# A nanobody against an HxlR-type helix-turn-helix protein

The nanobody covers a surface of strands, proline-rich loops and helix edges on an HTH hxlR-type domain-containing protein from Actinomycetes. All structures and binding effects described here are computed, not measured.

Target sequence: MGNMPARRTYAEQGDACATAHAIELLGDRWTYPIVRELMLAPKRFGELESGLRGITPAVLTARLRTLETTGLVRRATIPPPSNVAVYELTDWARELEPTLAALGRWAHGSPTRTIDGAGLTPDGAVQSMTSMAPRVPVEPAIEMQLHLFDARLERPVGYDYALSWDPAGLRIIRGRNPLATTTLRADSSEWAMILHAAQPLAGSGVEVEGDVALIERIVALIQG

Starting nanobody: QVQLVESGGGLVQAGGSLRLSCAASGFTFRFADFYWYRQAPGKEREWVAAISAFEGETEYADSVKGRFTISRDNAKNTVYLQMNSLKPEDTAVYYCYVYGRQTYWGQGTQVTVSA

Numbering is sequential along each chain, not by an antibody scheme. At the start, binder Phe31 in CDR1 lies on target Arg171 and Ile173, and Phe54 in CDR2 on target Ala162 and Pro178. Framework aromatics meet target Pro79, while CDR3 reaches from target Pro42 and Ile78 to the charged Glu88, Asp91 and Arg94. Each step mutates the best design so far, the parent sequence, and is judged against it.

## CDR2 and the CDR3 turn

Step 1, Phe54Trp + Gly100Glu, is expected to give a weaker binder. In the parent sequence, Phe54 rests on target Ala162 and Pro178, and Gly100 grazes target Leu40, Ala41 and Pro42. The variant cannot be placed reliably, so its contacts offer no explanation.

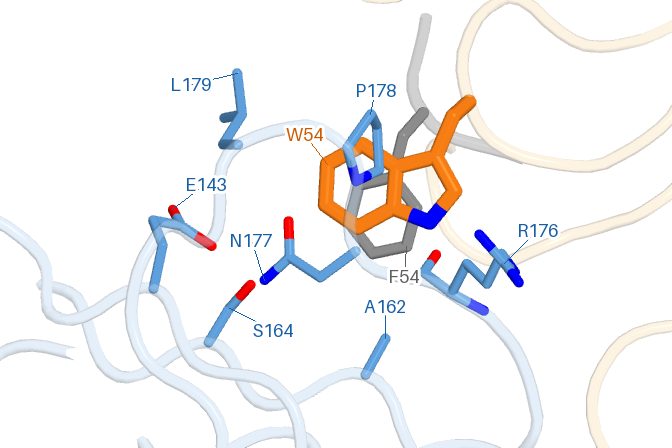
Phe54Trp, with the old side chain gray, the new one orange, and target residues including Ala162 and Pro178 blue. Each close-up shows one of several predicted models, with close polar atoms joined by dashes; some don't hold up in repeat predictions, and the text doesn't count them.

Step 2, Ala50Ser + Arg101Gln, is more likely to bind, by the model, and becomes the parent sequence. Ser50 adds a hydrogen bond to the backbone of target Pro80. Gln101 keeps the bond to the target Met39 backbone, giving up a salt bridge with target Glu97 but removing a positive charge beside target Arg94. Binder Tyr35 and Trp47 settle onto target Pro79 as Trp105 leaves it, and binder Glu57 loses its salt bridge to target Arg176. Either mutation could supply the gain.

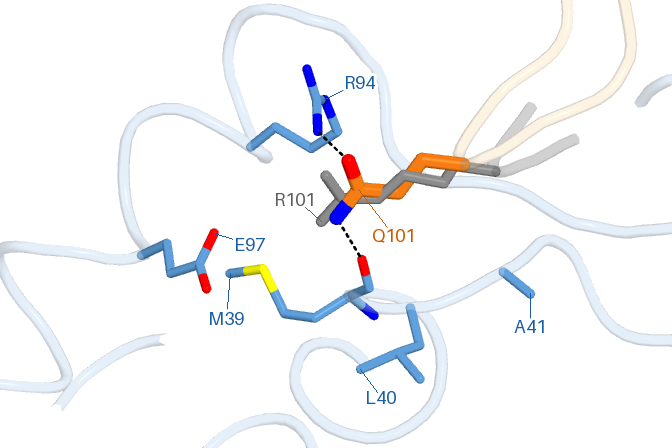
Arg101Gln beside target Met39, Arg94 and Glu97.

## The aromatic contacts and their neighbours

Step 3, Phe31Met, is expected to bind about as well as the parent sequence and is not kept. Methionine preserves the contacts with target Ala162 and Ile173 but not Arg171, suggesting that this patch does not need a ring.

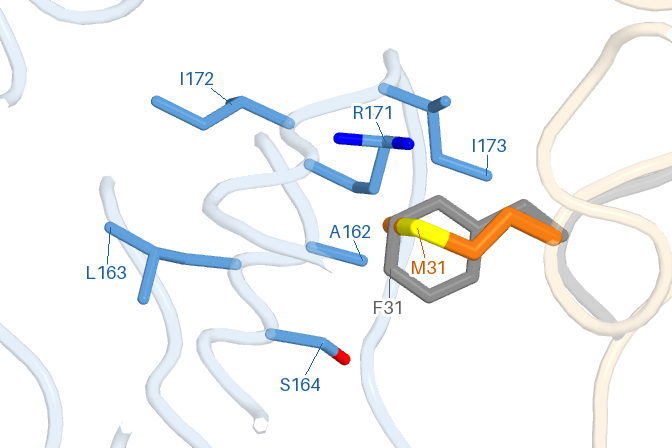
Phe31Met with target Ala162, Arg171 and Ile173.

Step 4, Tyr97Trp, is expected to make a much weaker binder. Tryptophan still meets target Pro79 and adds Ile78, but the hydrogen bond to the target Thr77 backbone disappears. The tyrosine hydroxyl probably matters more than extra nonpolar surface.

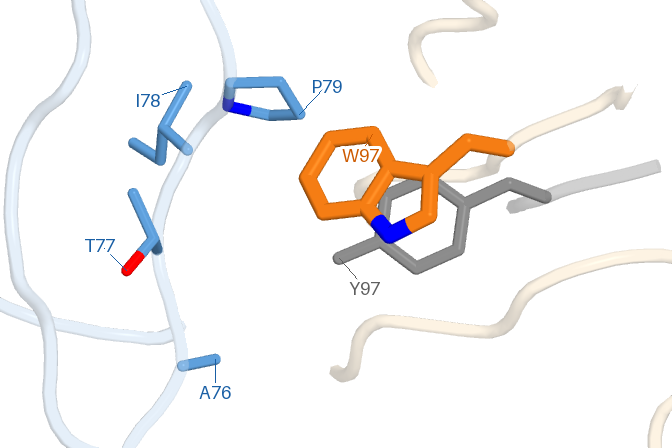
Tyr97Trp against target Thr77, Ile78 and Pro79.

With Gly100Glu + Gln101Asn, step 5 is far less likely to bind, by the model. No dependable arrangement emerges. Glutamate may crowd the turn beside target Pro42, or the shorter asparagine may fail to reach the target Met39 backbone.

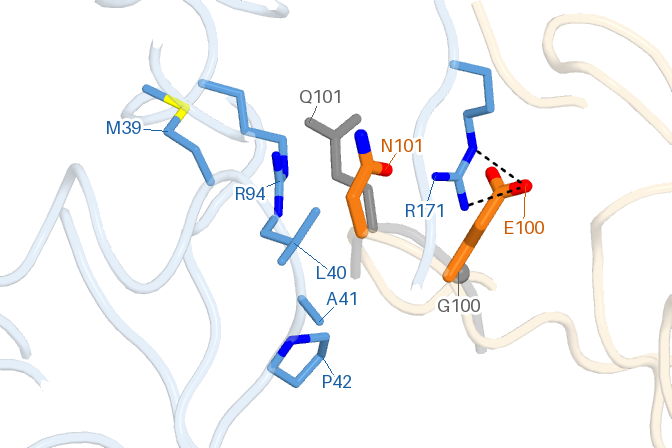
Gly100Glu + Gln101Asn near target Met39, Pro42 and Arg94.

Step 6, Ser50Met + Glu59Trp, is expected to be a far weaker binder, and its position on the target is uncertain. Methionine cannot replace the serine's hydrogen bond to target Pro80. Binder Glu59 has no stable contact to lose, though a bulky replacement could also interfere.

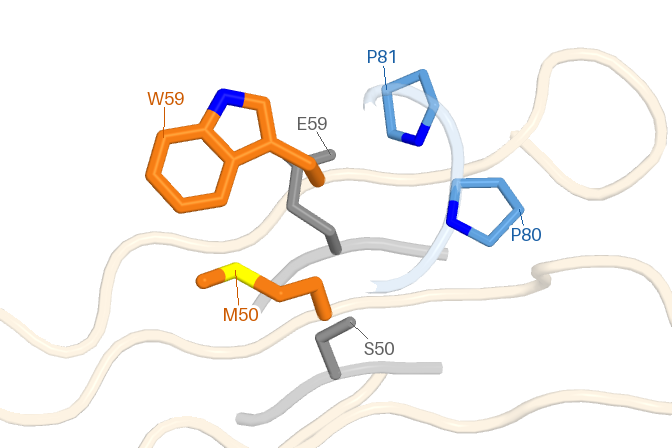
Ser50Met + Glu59Trp with target Pro80 and Pro81.

Phe31Ile + Ser50Asp, step 7, makes binding much less likely in the model, which finds no convincing complex. Branched isoleucine may fit poorly where phenylalanine covers target Ala162, Arg171 and Ile173, and aspartate cannot donate a hydrogen bond to the target Pro80 carbonyl.

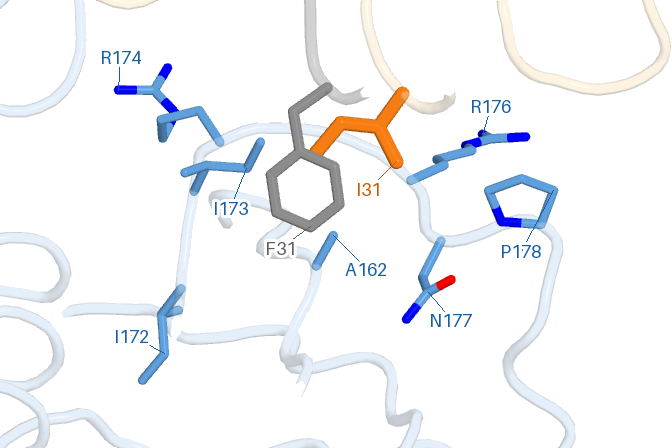
Phe31Ile near target Ala162, Ile173 and Pro178.

## The CDR1 edge and the CDR3 tyrosines

Step 8, Thr28Gln + Tyr104Asn, is expected to bind more weakly. Gln28 only brushes target Arg171, where threonine makes a hydrogen bond, and Asn104 loses the tyrosine's bond to target Asp91. Binder Tyr35 and Trp47 also leave target Pro79, so the cost has several possible sources.

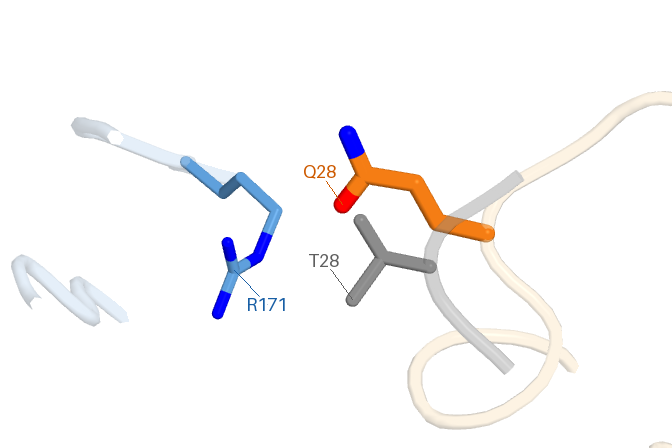
Thr28Gln beside target Arg171.

Step 9, Tyr104Ile, is far less likely to bind, by the model. The new contacts cannot be trusted, but this lone mutation suggests that position 104 needs the tyrosine's reach and hydroxyl to engage target Asp91.

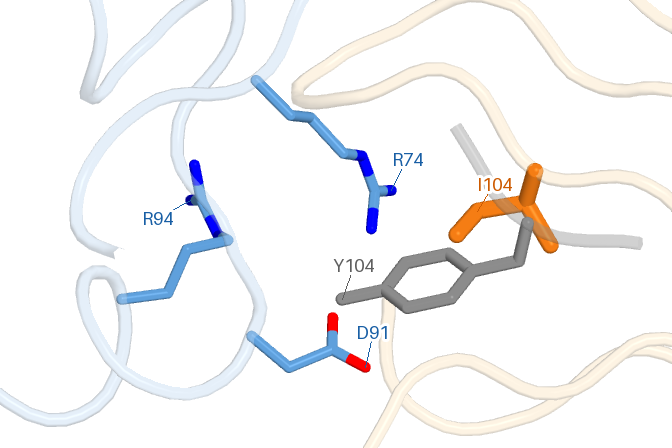
Tyr104Ile with target Arg74, Asp91 and Arg94.

In step 10, Tyr97Phe + Tyr99Asp is expected to yield a much weaker binder, with no well-defined placement. Phe97 lacks the hydroxyl that bonds to target Thr77, while Asp99 puts a charge where a ring covers target Pro42 and Ile78. Either could be costly.

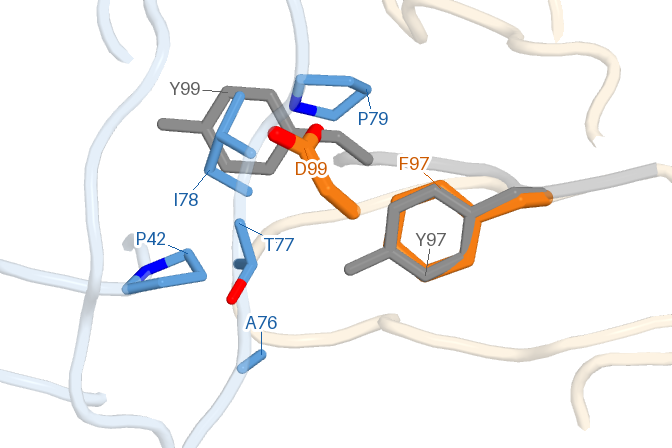
Tyr97Phe + Tyr99Asp, laid onto the parent sequence's pose, with target Pro42, Thr77, Ile78 and Pro79.

## The patch around target Ile173 and Pro178

Step 11, Phe31Met + Phe54Trp, is expected to be a stronger binder and is carried forward. Met31 holds target Ala162, Arg171 and Ile173. Trp54 keeps target Asn177 and Pro178 and exchanges Ala162 for Leu179. Since Phe31Met alone is neutral, the larger ring probably supplies the gain, at least alongside methionine. That also casts suspicion on Gly100Glu in step 1.

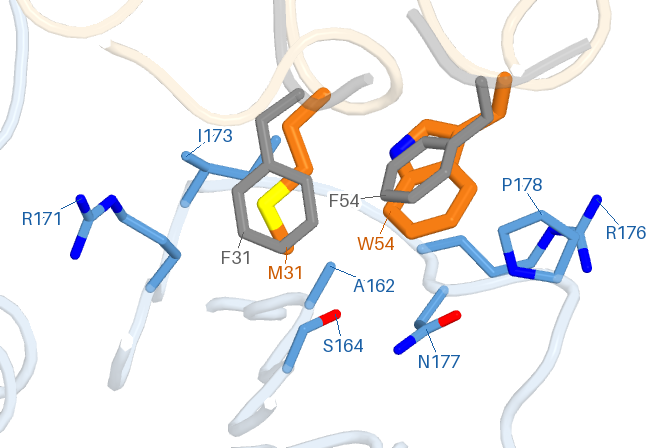
Phe31Met + Phe54Trp with target Ala162, Ile173, Asn177 and Pro178.

Step 12, Met31Ile + Gly100Pro, is much less likely to bind, by the model, and cannot be positioned with confidence. Isoleucine may not follow the target strands as methionine does, and proline may distort the turn by target Ala41 and Pro42.

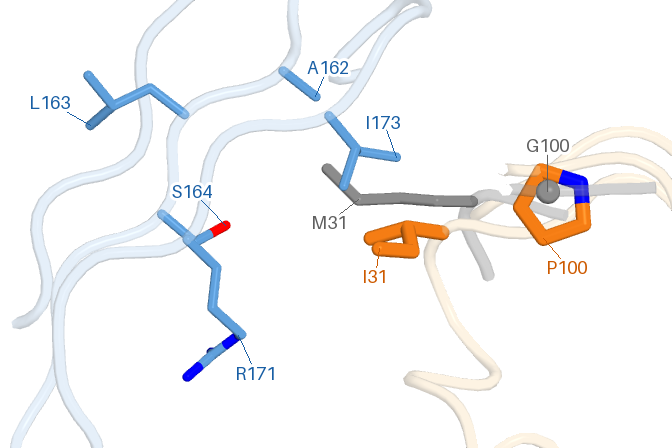
Met31Ile + Gly100Pro, in a view of target Ala162, Arg171 and Ile173.

Trp54Leu + Gln101Arg, step 13, is expected to weaken binding. Leu54 keeps target Pro178 but trades Asn177 and Leu179 for Ala162 and Ile173. Arg101 restores both the salt bridge to target Glu97 and the like charge near target Arg94. Reduced loop coverage or renewed repulsion could explain the result.

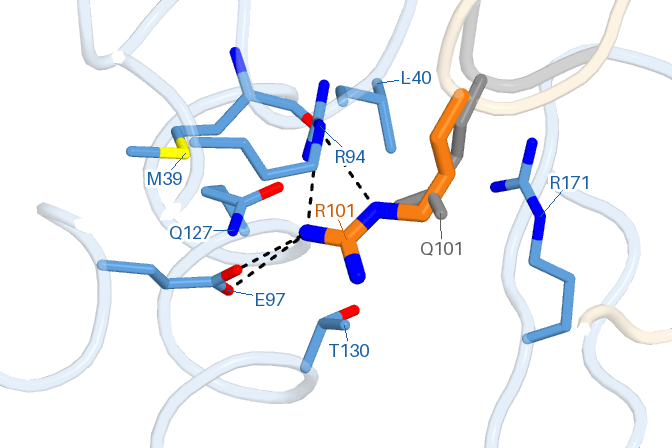
Gln101Arg among target Met39, Arg94, Glu97 and Arg171.

## CDR3 and the cradle for target Pro79

Step 14, Tyr99Leu, is more likely to bind, by the model, and becomes the parent sequence. Leucine contacts the same target residues, Pro42 and Ile78. Nearby, binder Gln102 gains contact with target Glu88, and Gln101 loses its bond to target Met39. A compact aliphatic group may fit better, but the contacts do not clearly explain the gain.

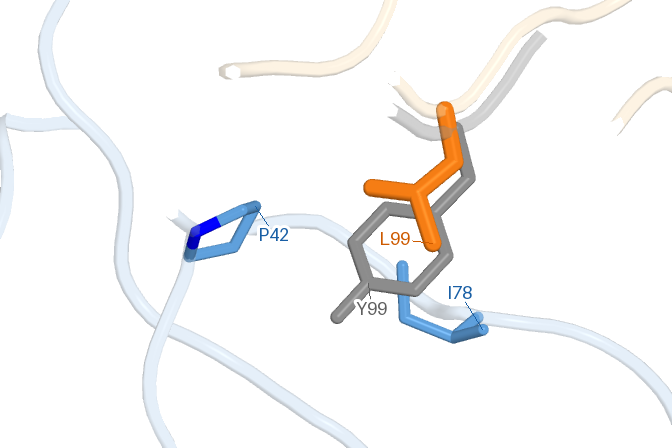
Tyr99Leu against target Pro42 and Ile78.

Step 15, Tyr97Trp + Gln101Asn, is expected to be a far weaker binder. Trp97 again forfeits the bond to target Thr77, and Asn101 leaves target Arg94 and Arg171 for Leu40. Binder Arg30 also loses its salt bridge to target Asp166. Given step 4, tryptophan alone could account for this.

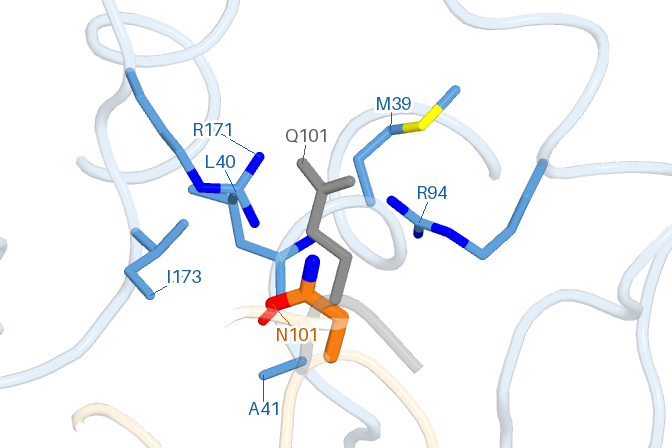
Gln101Asn near target Leu40, Arg94 and Arg171.

With Leu99Lys, step 16, the model makes binding far less likely. Lysine retains target Ile78 but loses Pro42, and binder Tyr35 and Trp47 slip off target Pro79. As with aspartate earlier, a charge seems ill suited to this nonpolar spot.

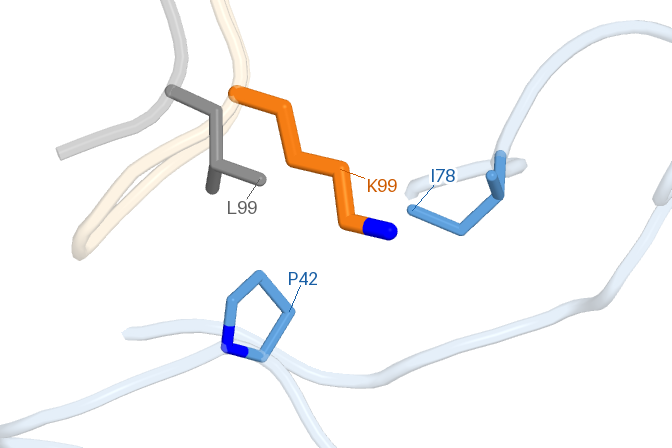
Leu99Lys with target Pro42 and Ile78.

Step 17, Tyr35Arg + Thr103Val, is expected to bind much more weakly. Arg35 bonds to the target Pro80 backbone but gives up the ring contact with Pro79. Val103 touches target Ala76 and keeps its backbone bond to Glu88, yet loses the hydroxyl bond to Glu88 and the backbone bond to Arg74. Both mutations may contribute.

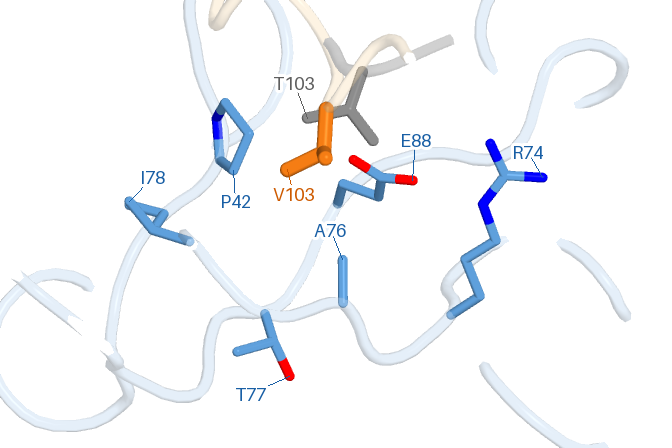
Thr103Val beside target Arg74, Ala76 and Glu88.

Step 18, Ser50His + Tyr104Glu, is far less likely to bind, by the model. His50 loses the bond to target Pro80, and Glu104 abandons target Asp91 for a salt bridge with Arg74. Binder Tyr97 also loses its bond to target Thr77. The new ion pair apparently cannot offset these losses.

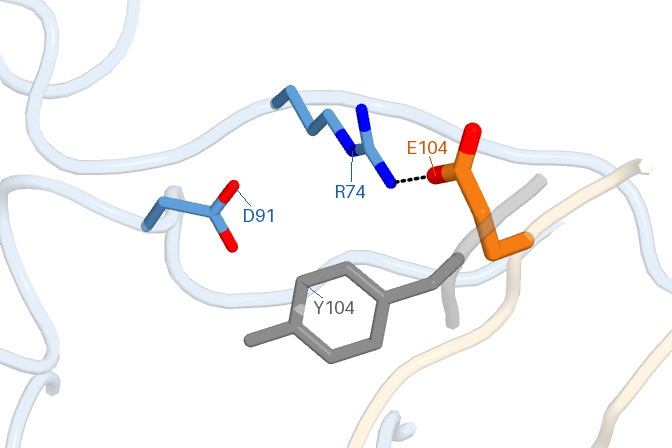
Tyr104Glu with target Arg74 and Asp91.

## The whole interface

The best design is that of step 14, carrying Phe31Met + Ala50Ser + Phe54Trp + Tyr99Leu + Arg101Gln. It is expected to be a much stronger binder than the start, and its interface is predicted with confidence.

Final nanobody: QVQLVESGGGLVQAGGSLRLSCAASGFTFRMADFYWYRQAPGKEREWVASISAWEGETEYADSVKGRFTISRDNAKNTVYLQMNSLKPEDTAVYYCYVLGQQTYWGQGTQVTVSA

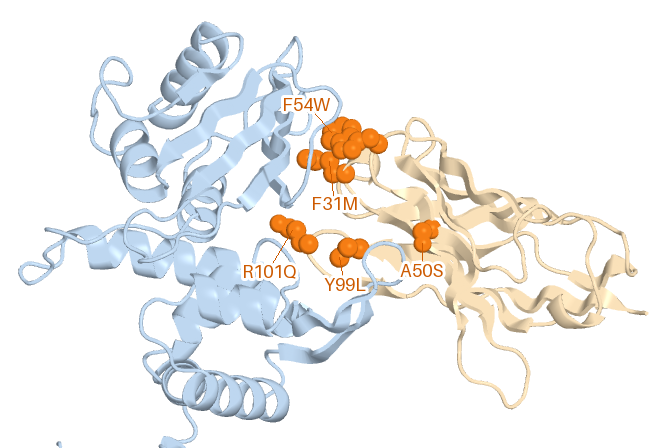
The final complex, with the target pale blue, the binder pale orange and the side chains that differ from the start as orange spheres.

The predictions favor nonpolar side chains on the target's nonpolar patches: binder Leu99 on Pro42 and Ile78, Trp54 along the Pro178 loop, and Met31 over Ala162 and Ile173, where phenylalanine also serves. The binder aromatics Tyr35, Tyr37, Trp47 and Tyr97 surround target Pro79.

They also favor neutral hydrogen-bonding groups. The clearest cases are binder Tyr97 to the target Thr77 backbone and Tyr104 to target Asp91. Support for Ser50 at target Pro80, Thr103 at target Glu88, uncharged Gln101 beside target Arg94 and glycine at binder position 100 comes only from paired mutations.

On the binder, the predictions argue against charge at 99, tryptophan at 97 and loss of tyrosine at 104, and more tentatively against isoleucine at 31 or larger residues at 50 and 100. A new salt bridge is no guarantee of stronger predicted binding when existing packing or hydrogen bonds are lost along the way.